The binder covers a helical stretch of a bacterial YCII-related domain-containing protein, a surface where small alanines lie among larger hydrophobic, polar and charged side chains. The binder is a nanobody, numbered sequentially along its chain rather than by an antibody scheme. All structures and outcomes here are computed predictions for the interface, not measurements.

Target sequence: MKYLLLVHHDEEAFAKMSAATRAQLLAESIQLCHRLNGKGQYVHASPLQPAATGAIVRVRDGKPTVTDGPFIETHEQLAGYFLIDAKDRDDAIRIAGLVPGARIGSVEVRPLREITGLPRE

Starting nanobody: QLQLVESGGGLVQAGGSLRLSCTASGSTAFMGWFRQGPGKEREFVAYILVSDGSTYYADSVKGRFTISRDNAKNTLYLQMNSLKSEDTAVYYCAAISTEEPDGLVWGKGTRVTVSS

Predicted starting complex, target first:
């Protein structure tokens, strides 16, 4: 069953880390991706650019609006994701604990809602 | 900017051995080998995590290939034993810079050809 792991961290605290520490976290994340792929549990993953590079789009009464940056300023912002194929919820939570970002922030575990009619890969 | 220079590729008979080298121009947190066979996508071979020396191998090479690193020379090695025709590929060194950790930096590659 597929789960989305949403990695959140404090961007100010992350930027204050040494470049060597940030390199180590990235290396461990890439390591996890390859280990998961070796078990058939990797689907996709990516770090994201800072929240300030994002945009919020709303449509009300057919009228779109666009605002730059995150929807709400919070201590932790979305920083990346893993899409995995896990046995069950407990297995997905176990894998989330292996994500390096879990040590410096939070990992939200969310099961995918499987639907029909989407484009095939 | 981190530079990676591979060497040690060549032509070898099936069942033979070859050792690849990759020298990094700067400090790294991760070093690994990837390969791209004819008509195939680039695939993972092996890596070493510099902080603790832990290694990981693709199933297709496990038991035949050994990755190692010489910290003093800032050089990564891949010892390839029991080579098979399906190991024929361009082998790429990849690393994460501790100075600019924005993803993998790639070498230009070294060609390995395994003849039957």
């Amino acid at each position: 069953m597929k789960y989305l792991l949403l990695v959140h961290h404090d961007e100010e605290a992350f930027a204050k880390m040494s470049a060597a520490t940030r390199a180590q976290l990235l290396a461990e994340s890439i390591q996890l991706c390859h280990r998961l792929n070796g078990k058939g549990q990797y689907v996709h993953a990516s770090p994201l650019q800072p929240a300030a590079t994002g945009a919020i789009v709303r449509v009300r009464d057919g009228k779109p609006t666009v605002t730059d940056g995150p929807f709400i300023e919070t201590h932790e912002q979305l920083a990346g994701y893993f899409l995995i194929d896990a046995k069950d919820r407990d297995d997905a939570i176990r894998i989330a604990g292996l994500v390096p970002g879990a040590r410096i922030g939070s990992v939200e575990v969310r099961p995918l809602r499987e639907i029909t009619g989407l484009p095939r890969e | 900017q981190l530079q990676l220079v591979e060497s040690g590729g060549g032509l070898v008979q099936a069942g033979g051995s070859l050792r690849l080298s990759c020298t990094a121009s700067g400090s790294t947190a991760f070093m690994g080998w990837f390969r791209q066979g004819p008509g195939k996508e680039r695939e993972f071979v092996a890596y070493i995590l510099v902080s603790d020396g832990s290694t990981y191998y693709a199933d297709s090479v496990k038991g035949r290939f050994t990755i190692s690193r010489d910290n003093a020379k800032n050089t990564l090695y891949l010892q390839m034993n029991s080579l098979k025709s399906e190991d024929t590929a361009v082998y790429y060194c990849a690393a994460i810079s501790t100075e600019e950790p924005d993803g993998l930096v790639w070498g230009k590659g070294t060609r390995v050809t395994v003849s039957s």

What happens on changing isoleucine 96 to phenylalanine? Ile96, in the binder's CDR3 loop, rests against target Ala23, Leu26, Ala27 and Ile30. Predicted affinity decreases sharply from the starting design. The variant cannot be placed reliably, perhaps because the ring is too bulky to sit so near the helix.

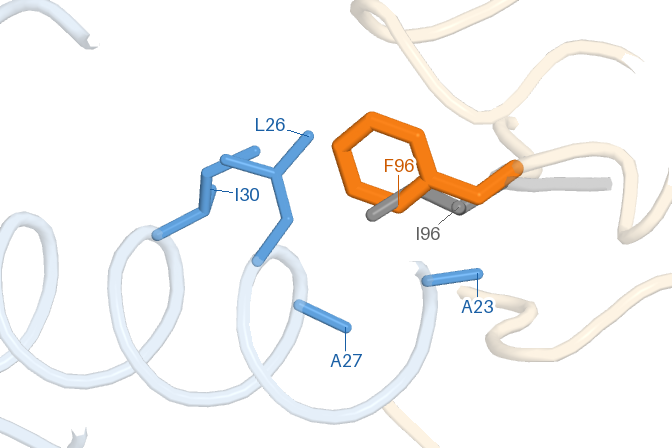
Isoleucine 96 to phenylalanine, with the old side chain gray, the new one orange, and target Ala23, Leu26, Ala27 and Ile30 blue. Dashes in these pictures mark polar contacts in a single prediction; a bond that most other predictions lack is treated as absent in the text.

What about tyrosine 47 to arginine, tyrosine 56 to phenylalanine and glycine 103 to leucine together? Flanking CDR2, Tyr47 hydrogen-bonds to target Gln31 and Tyr56 lies against target His34 and Arg35, while Gly103 in CDR3 grazes target Leu26. This is a much poorer predicted binder. No dependable arrangement emerges, and no single mutation can be blamed.

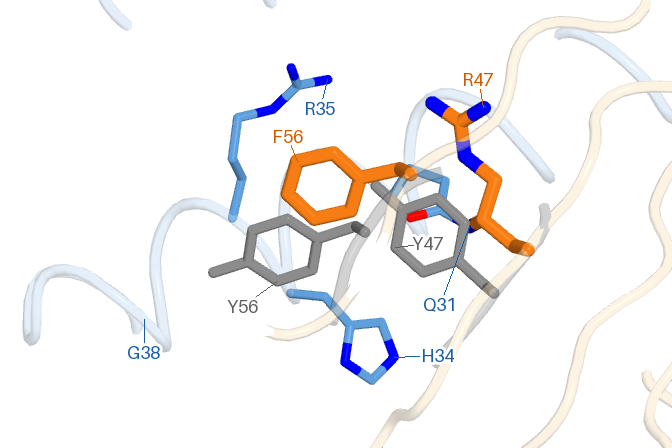
Tyrosine 47 to arginine and tyrosine 56 to phenylalanine, with target Gln31, His34 and Arg35.

How does threonine 98 to phenylalanine fare? In CDR3, Thr98 touches target Ala20 and Ala23 and shares a backbone hydrogen bond with Ala20. Computed binding goes down. The binder's placement becomes uncertain, possibly because the ring is hard to accommodate.

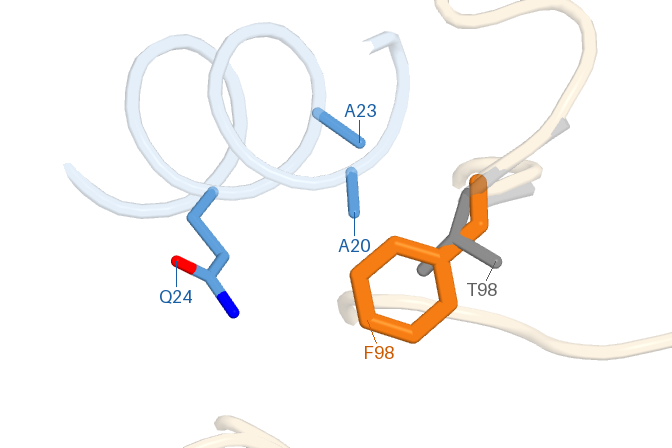
Threonine 98 to phenylalanine, beside target Ala20, Ala23 and Gln24.

What does phenylalanine 30 to leucine do? This CDR1 ring leans on target Ala27 and Ile30. Predicted affinity increases, and the variant becomes the working design. Leu30 touches only Ala27. Binder Tyr47 trades its hydrogen bond for contact with target His34, Leu49 reaches target Gln31, and Leu104 leaves target Ile30. The smaller side chain may let the binder settle differently.

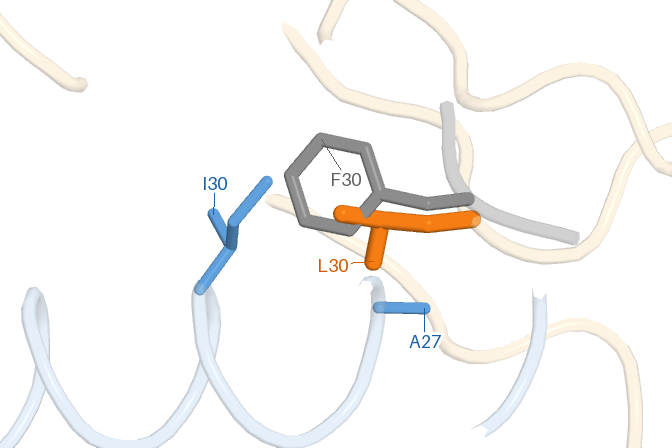
Phenylalanine 30 to leucine, with target Ala27 and Ile30.

What follows from serine 51 to glycine, glutamate 99 to proline and glycine 103 to valine? Ser51 in CDR2 hydrogen-bonds to target Gln24, while Glu99 and Gly103 in CDR3 only brush target Ala19 and Leu26, respectively. The combination is expected to hurt badly. It yields no trustworthy complex, perhaps because exchanging glycines and adding proline alters loop shape.

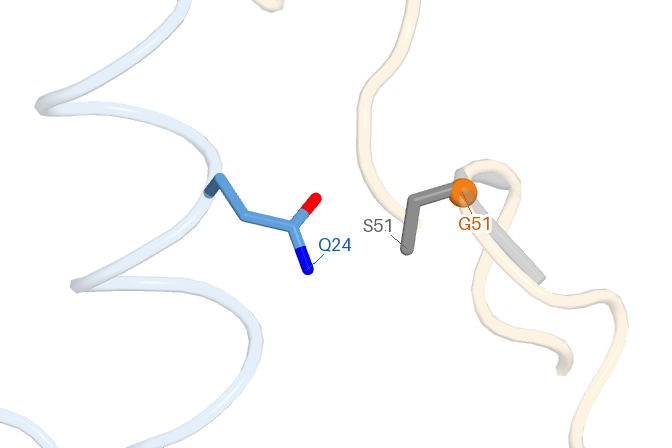
Serine 51 to glycine near target Gln24, with the variant laid onto the earlier design's pose.

How does threonine 98 to phenylalanine behave with Leu30 in the binder? Thr98 still meets target Ala20 and Ala23, with its backbone bond intact. Computed binding goes down steeply. The placement is again unreliable, suggesting that the ring suits neither background.

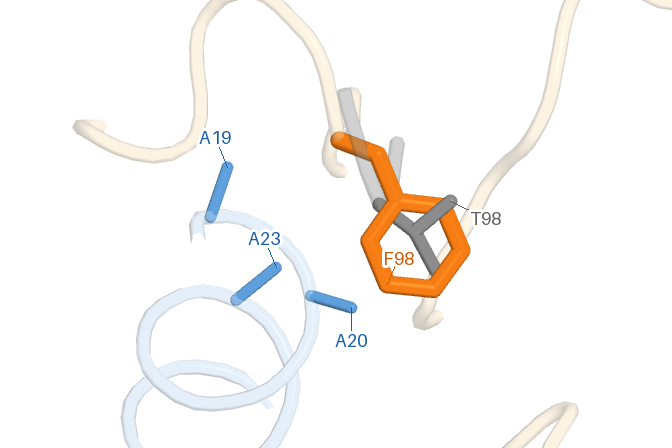
Threonine 98 to phenylalanine, with target Ala19, Ala20 and Ala23.

And threonine 98 to serine? This removes a methyl group from the residue lying on target Ala20 and Ala23. Predicted affinity is about the same, so threonine stays. Ser98 keeps the backbone bond but loses the packing, while binder Ser54 gains a hydrogen bond to target Gln31. These changes may offset each other.

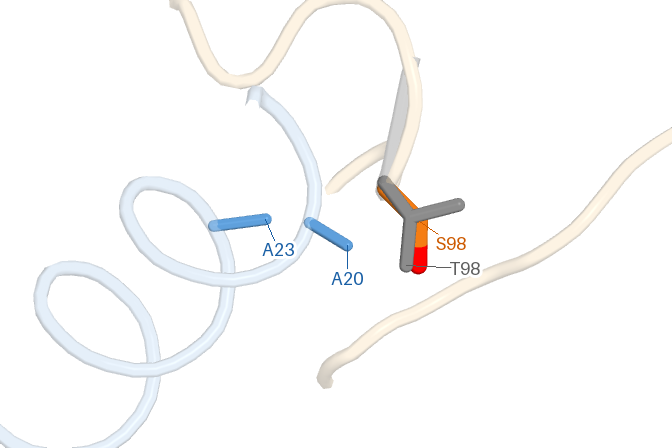
Threonine 98 to serine, beside target Ala20 and Ala23.

What comes of tyrosine 47 to serine? The ring currently sits against target Gln31 and His34. The variant is a far better predicted binder and becomes the working design. Ser47 hydrogen-bonds to Gln31, binder Ser54 adds a backbone hydrogen bond to it, and Leu49 reaches target Glu28. CDR3 gives up some contacts, including its bond to target Ala20. A small polar residue probably gives Gln31 both room and a partner.

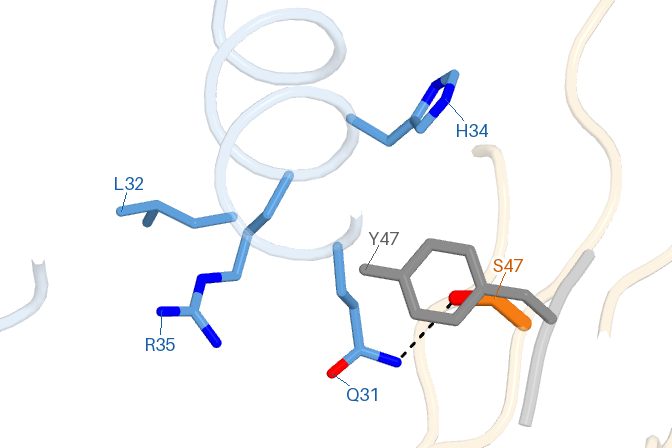
Tyrosine 47 to serine, with target Gln31, Leu32, His34 and Arg35.

Does proline 101 to threonine alter the prediction? This CDR3 proline rests on target Ala23. Computed binding holds roughly steady, and the mutation is set aside. Thr101 only skims target Leu26, and binder Ile96 and Thr98 lose some packing, apparently at little cost.

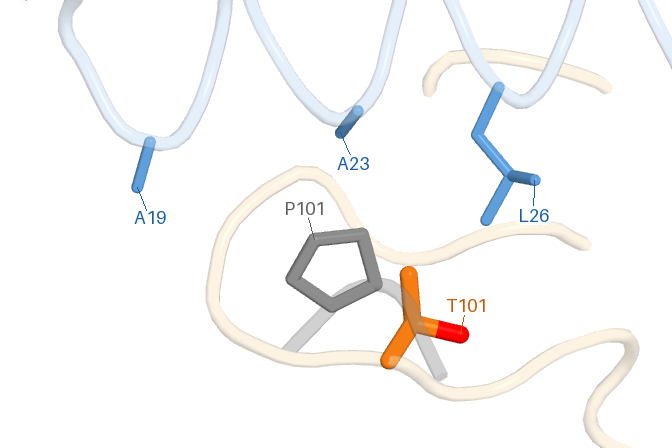
Proline 101 to threonine, near target Ala19, Ala23 and Leu26.

What is the effect of leucine 104 to phenylalanine? Late in CDR3, Leu104 now has no consistent target contact. Predicted affinity is essentially unchanged, so leucine stays. The ring reaches target Ile30, but binder Ile96 leaves target Leu26 and Thr98 leaves target Ala20, plausibly an even trade.

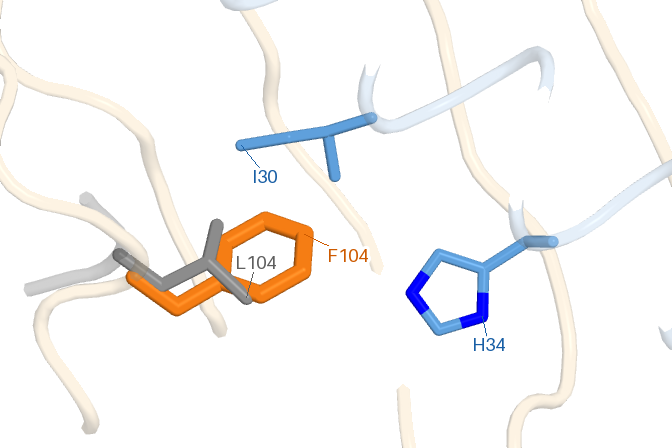
Leucine 104 to phenylalanine, with target Ile30 and His34.

How does serine 47 to histidine compare? Ser47 holds a hydrogen bond to target Gln31. The mutation is expected to hurt. His47 lies against target Gln31 and His34 without that bond, and binder Ser54 and Tyr56 also lose their Gln31 contacts. These losses seem to outweigh the contacts CDR3 regains.

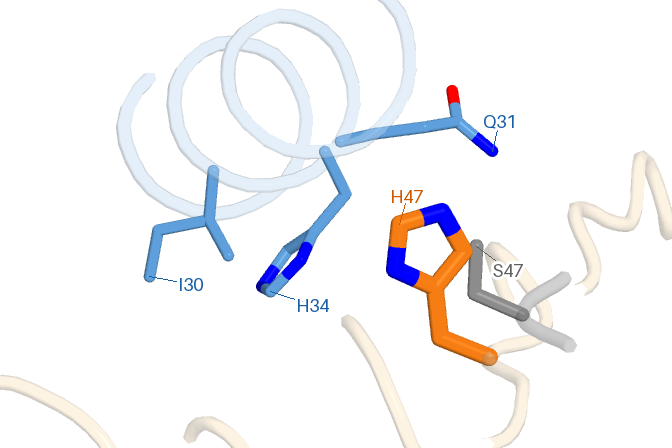
Serine 47 to histidine, beside target Ile30, Gln31 and His34.

What about serine 54 to arginine? This CDR2 residue has a backbone hydrogen bond with target Gln31. The variant is a comparable predicted binder and is not kept. Arg54 preserves the bond and forms a salt bridge with target Glu28, while binder Ile96 loses target Leu26. Surface charges are already well solvated, which may limit the gain from pairing them.

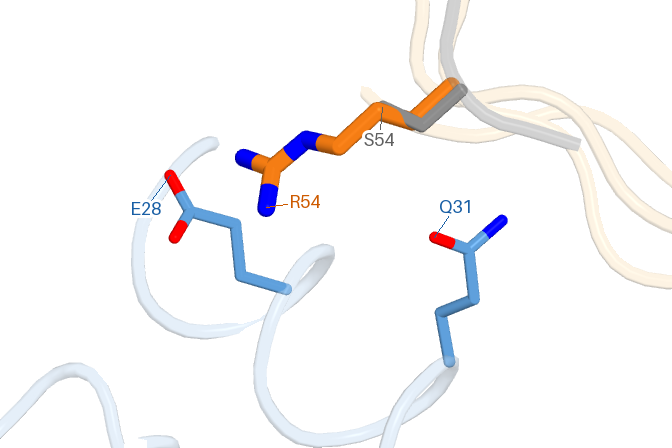
Serine 54 to arginine, with target Glu28 and Gln31.

Where does isoleucine 96 to aspartate lead? Ile96 now nestles against target Leu26 and Ile30. Predicted affinity decreases greatly. Asp96 makes only glancing contact with these and the nearby alanines. A short, charged side chain is probably a poor match for this hydrophobic patch.

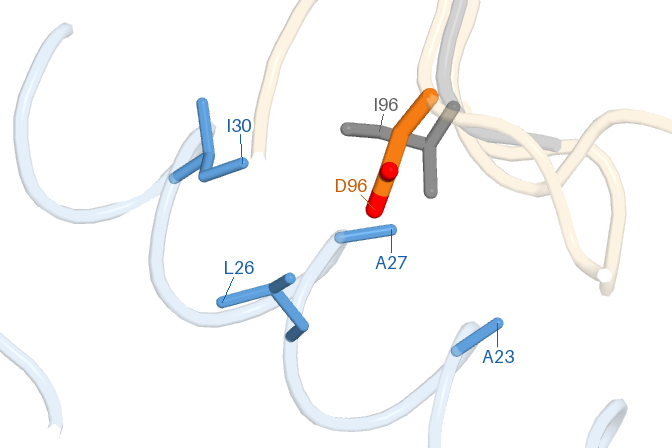
Isoleucine 96 to aspartate, with target Ala23, Leu26, Ala27 and Ile30.

What happens with alanine 29 to glutamine, leucine 49 to tyrosine and tyrosine 56 to glutamine? Ala29 in CDR1 touches target Ala23, Leu49 in CDR2 spans target Ala27, Glu28 and Gln31, and Tyr56 covers target Gln31, His34 and Arg35. Computed binding goes far down. Without a reliable structure, contacts cannot explain the loss or assign it to one mutation.

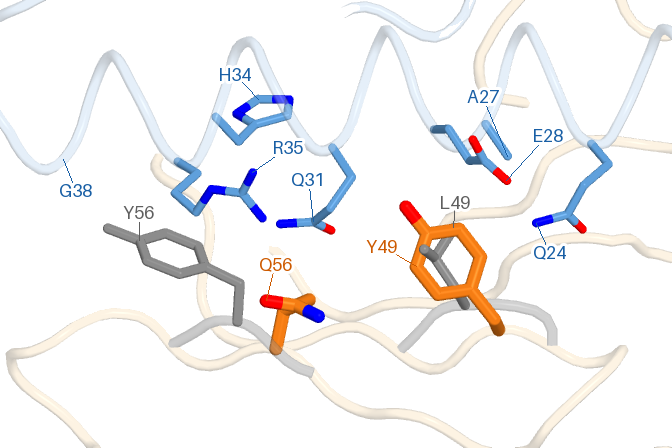
Leucine 49 to tyrosine and tyrosine 56 to glutamine, with target Ala27, Glu28, Gln31, His34 and Arg35.

What does threonine 98 to tryptophan bring? Thr98 contacts target Ala20 and Ala23, now without the backbone bond. The result is a much poorer predicted binder. Trp98 keeps both contacts and adds target Gln24, so contacts alone do not explain this. As with phenylalanine, bulk may be the problem.

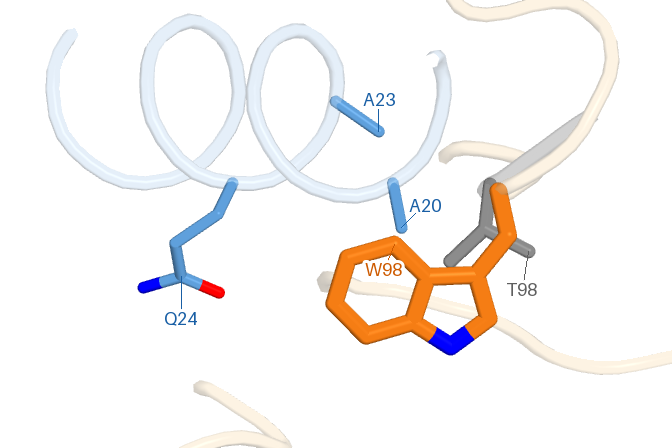
Threonine 98 to tryptophan, beside target Ala20, Ala23 and Gln24.

How do leucine 49 to phenylalanine, proline 101 to threonine and leucine 104 to phenylalanine act together? Leu49 lies across target Ala27, Glu28 and Gln31, Pro101 meets target Ala23, and Leu104 lacks a steady partner. Predicted affinity increases, and all three enter the working design. Phe49 and Thr101 keep their predecessors' partners, and Phe104 reaches target Ile30. Binder Ile96 gains target Ala27 and Thr98 recovers its backbone bond, while binder Ala29, Leu30 and Ser54 lose contacts. The mutations at 101 and 104 are each neutral alone, so the gain could come from Phe49 or from the combination.

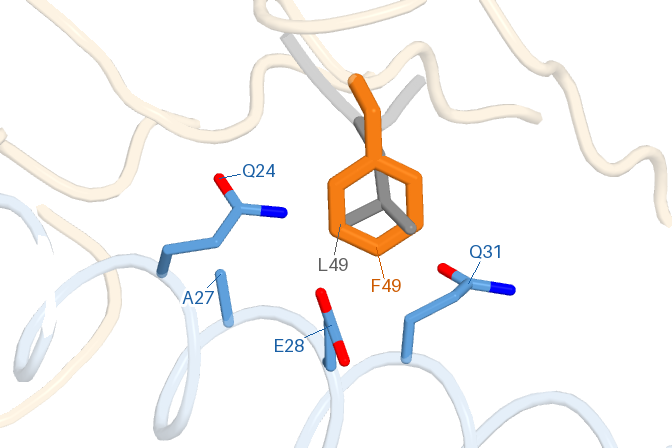
Leucine 49 to phenylalanine, with target Gln24, Ala27, Glu28 and Gln31.

What does tyrosine 56 to phenylalanine do alone? Tyr56 rests against target Gln31 and Arg35. Computed binding stays about level, and tyrosine is retained. Phe56 makes the same contacts, suggesting that the hydroxyl contributes little.

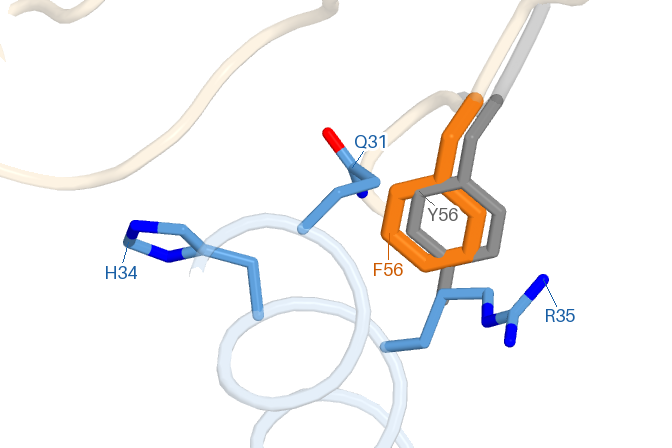
Tyrosine 56 to phenylalanine, near target Gln31, His34 and Arg35.

How does serine 47 to tyrosine fare in this setting? Ser47 still hydrogen-bonds to target Gln31. Restoring the original residue is expected to hurt greatly. Tyr47 lies on target Ile30 and His34 without the bond, and neighboring contacts shift, with binder Phe34 losing His34. The ring probably forces a less favorable seating on the helix.

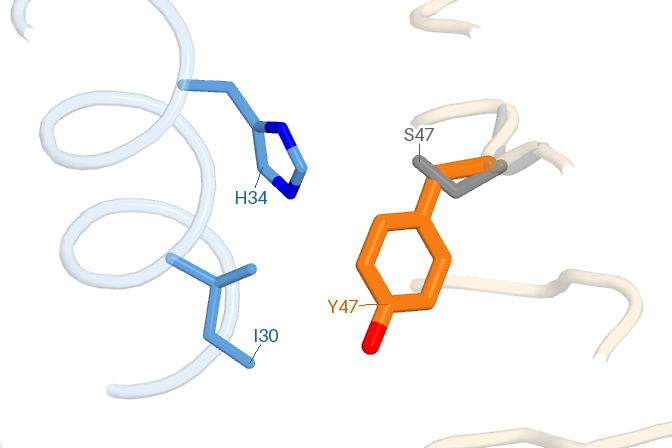
Serine 47 to tyrosine near target Ile30 and His34, with the old binder laid onto the new pose.

The best design overall carries phenylalanine 30 to leucine, tyrosine 47 to serine, leucine 49 to phenylalanine, proline 101 to threonine and leucine 104 to phenylalanine. It is a far better predicted binder than the start, with a confidently modelled interface.

Final sequence: QLQLVESGGGLVQAGGSLRLSCTASGSTALMGWFRQGPGKEREFVASIFVSDGSTYYADSVKGRFTISRDNAKNTLYLQMNSLKSEDTAVYYCAAISTEETDGFVWGKGTRVTVSS

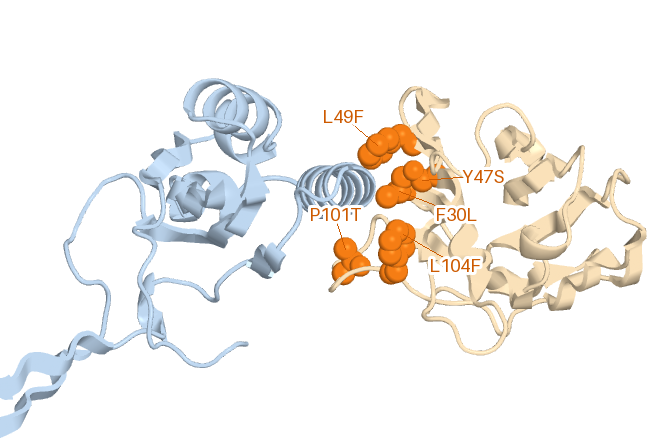
The final complex, with the target pale blue, the binder pale orange and side chains that differ from the start as orange spheres.

Against this target, the predictions favor a small hydrogen-bonding residue at binder position 47, facing target Gln31, and an aliphatic one at 96, against target Ala27 and Ile30. They prefer leucine to phenylalanine at 30, and a compact threonine or serine at 98, whose backbone can pair with target Ala20.

Around these, the favored design sets Phe34 and Phe44 on target His34, and tyrosine or phenylalanine at 56 on target Gln31 and Arg35. Binder Phe49, Thr101 and Phe104 are favored as a set, and Glu100 forms a salt bridge of untested value with target Arg22. The predictions argue against rings at 47 and 98, and against phenylalanine or aspartate at 96. An added contact, even a salt bridge from 54, does not by itself promise higher predicted affinity.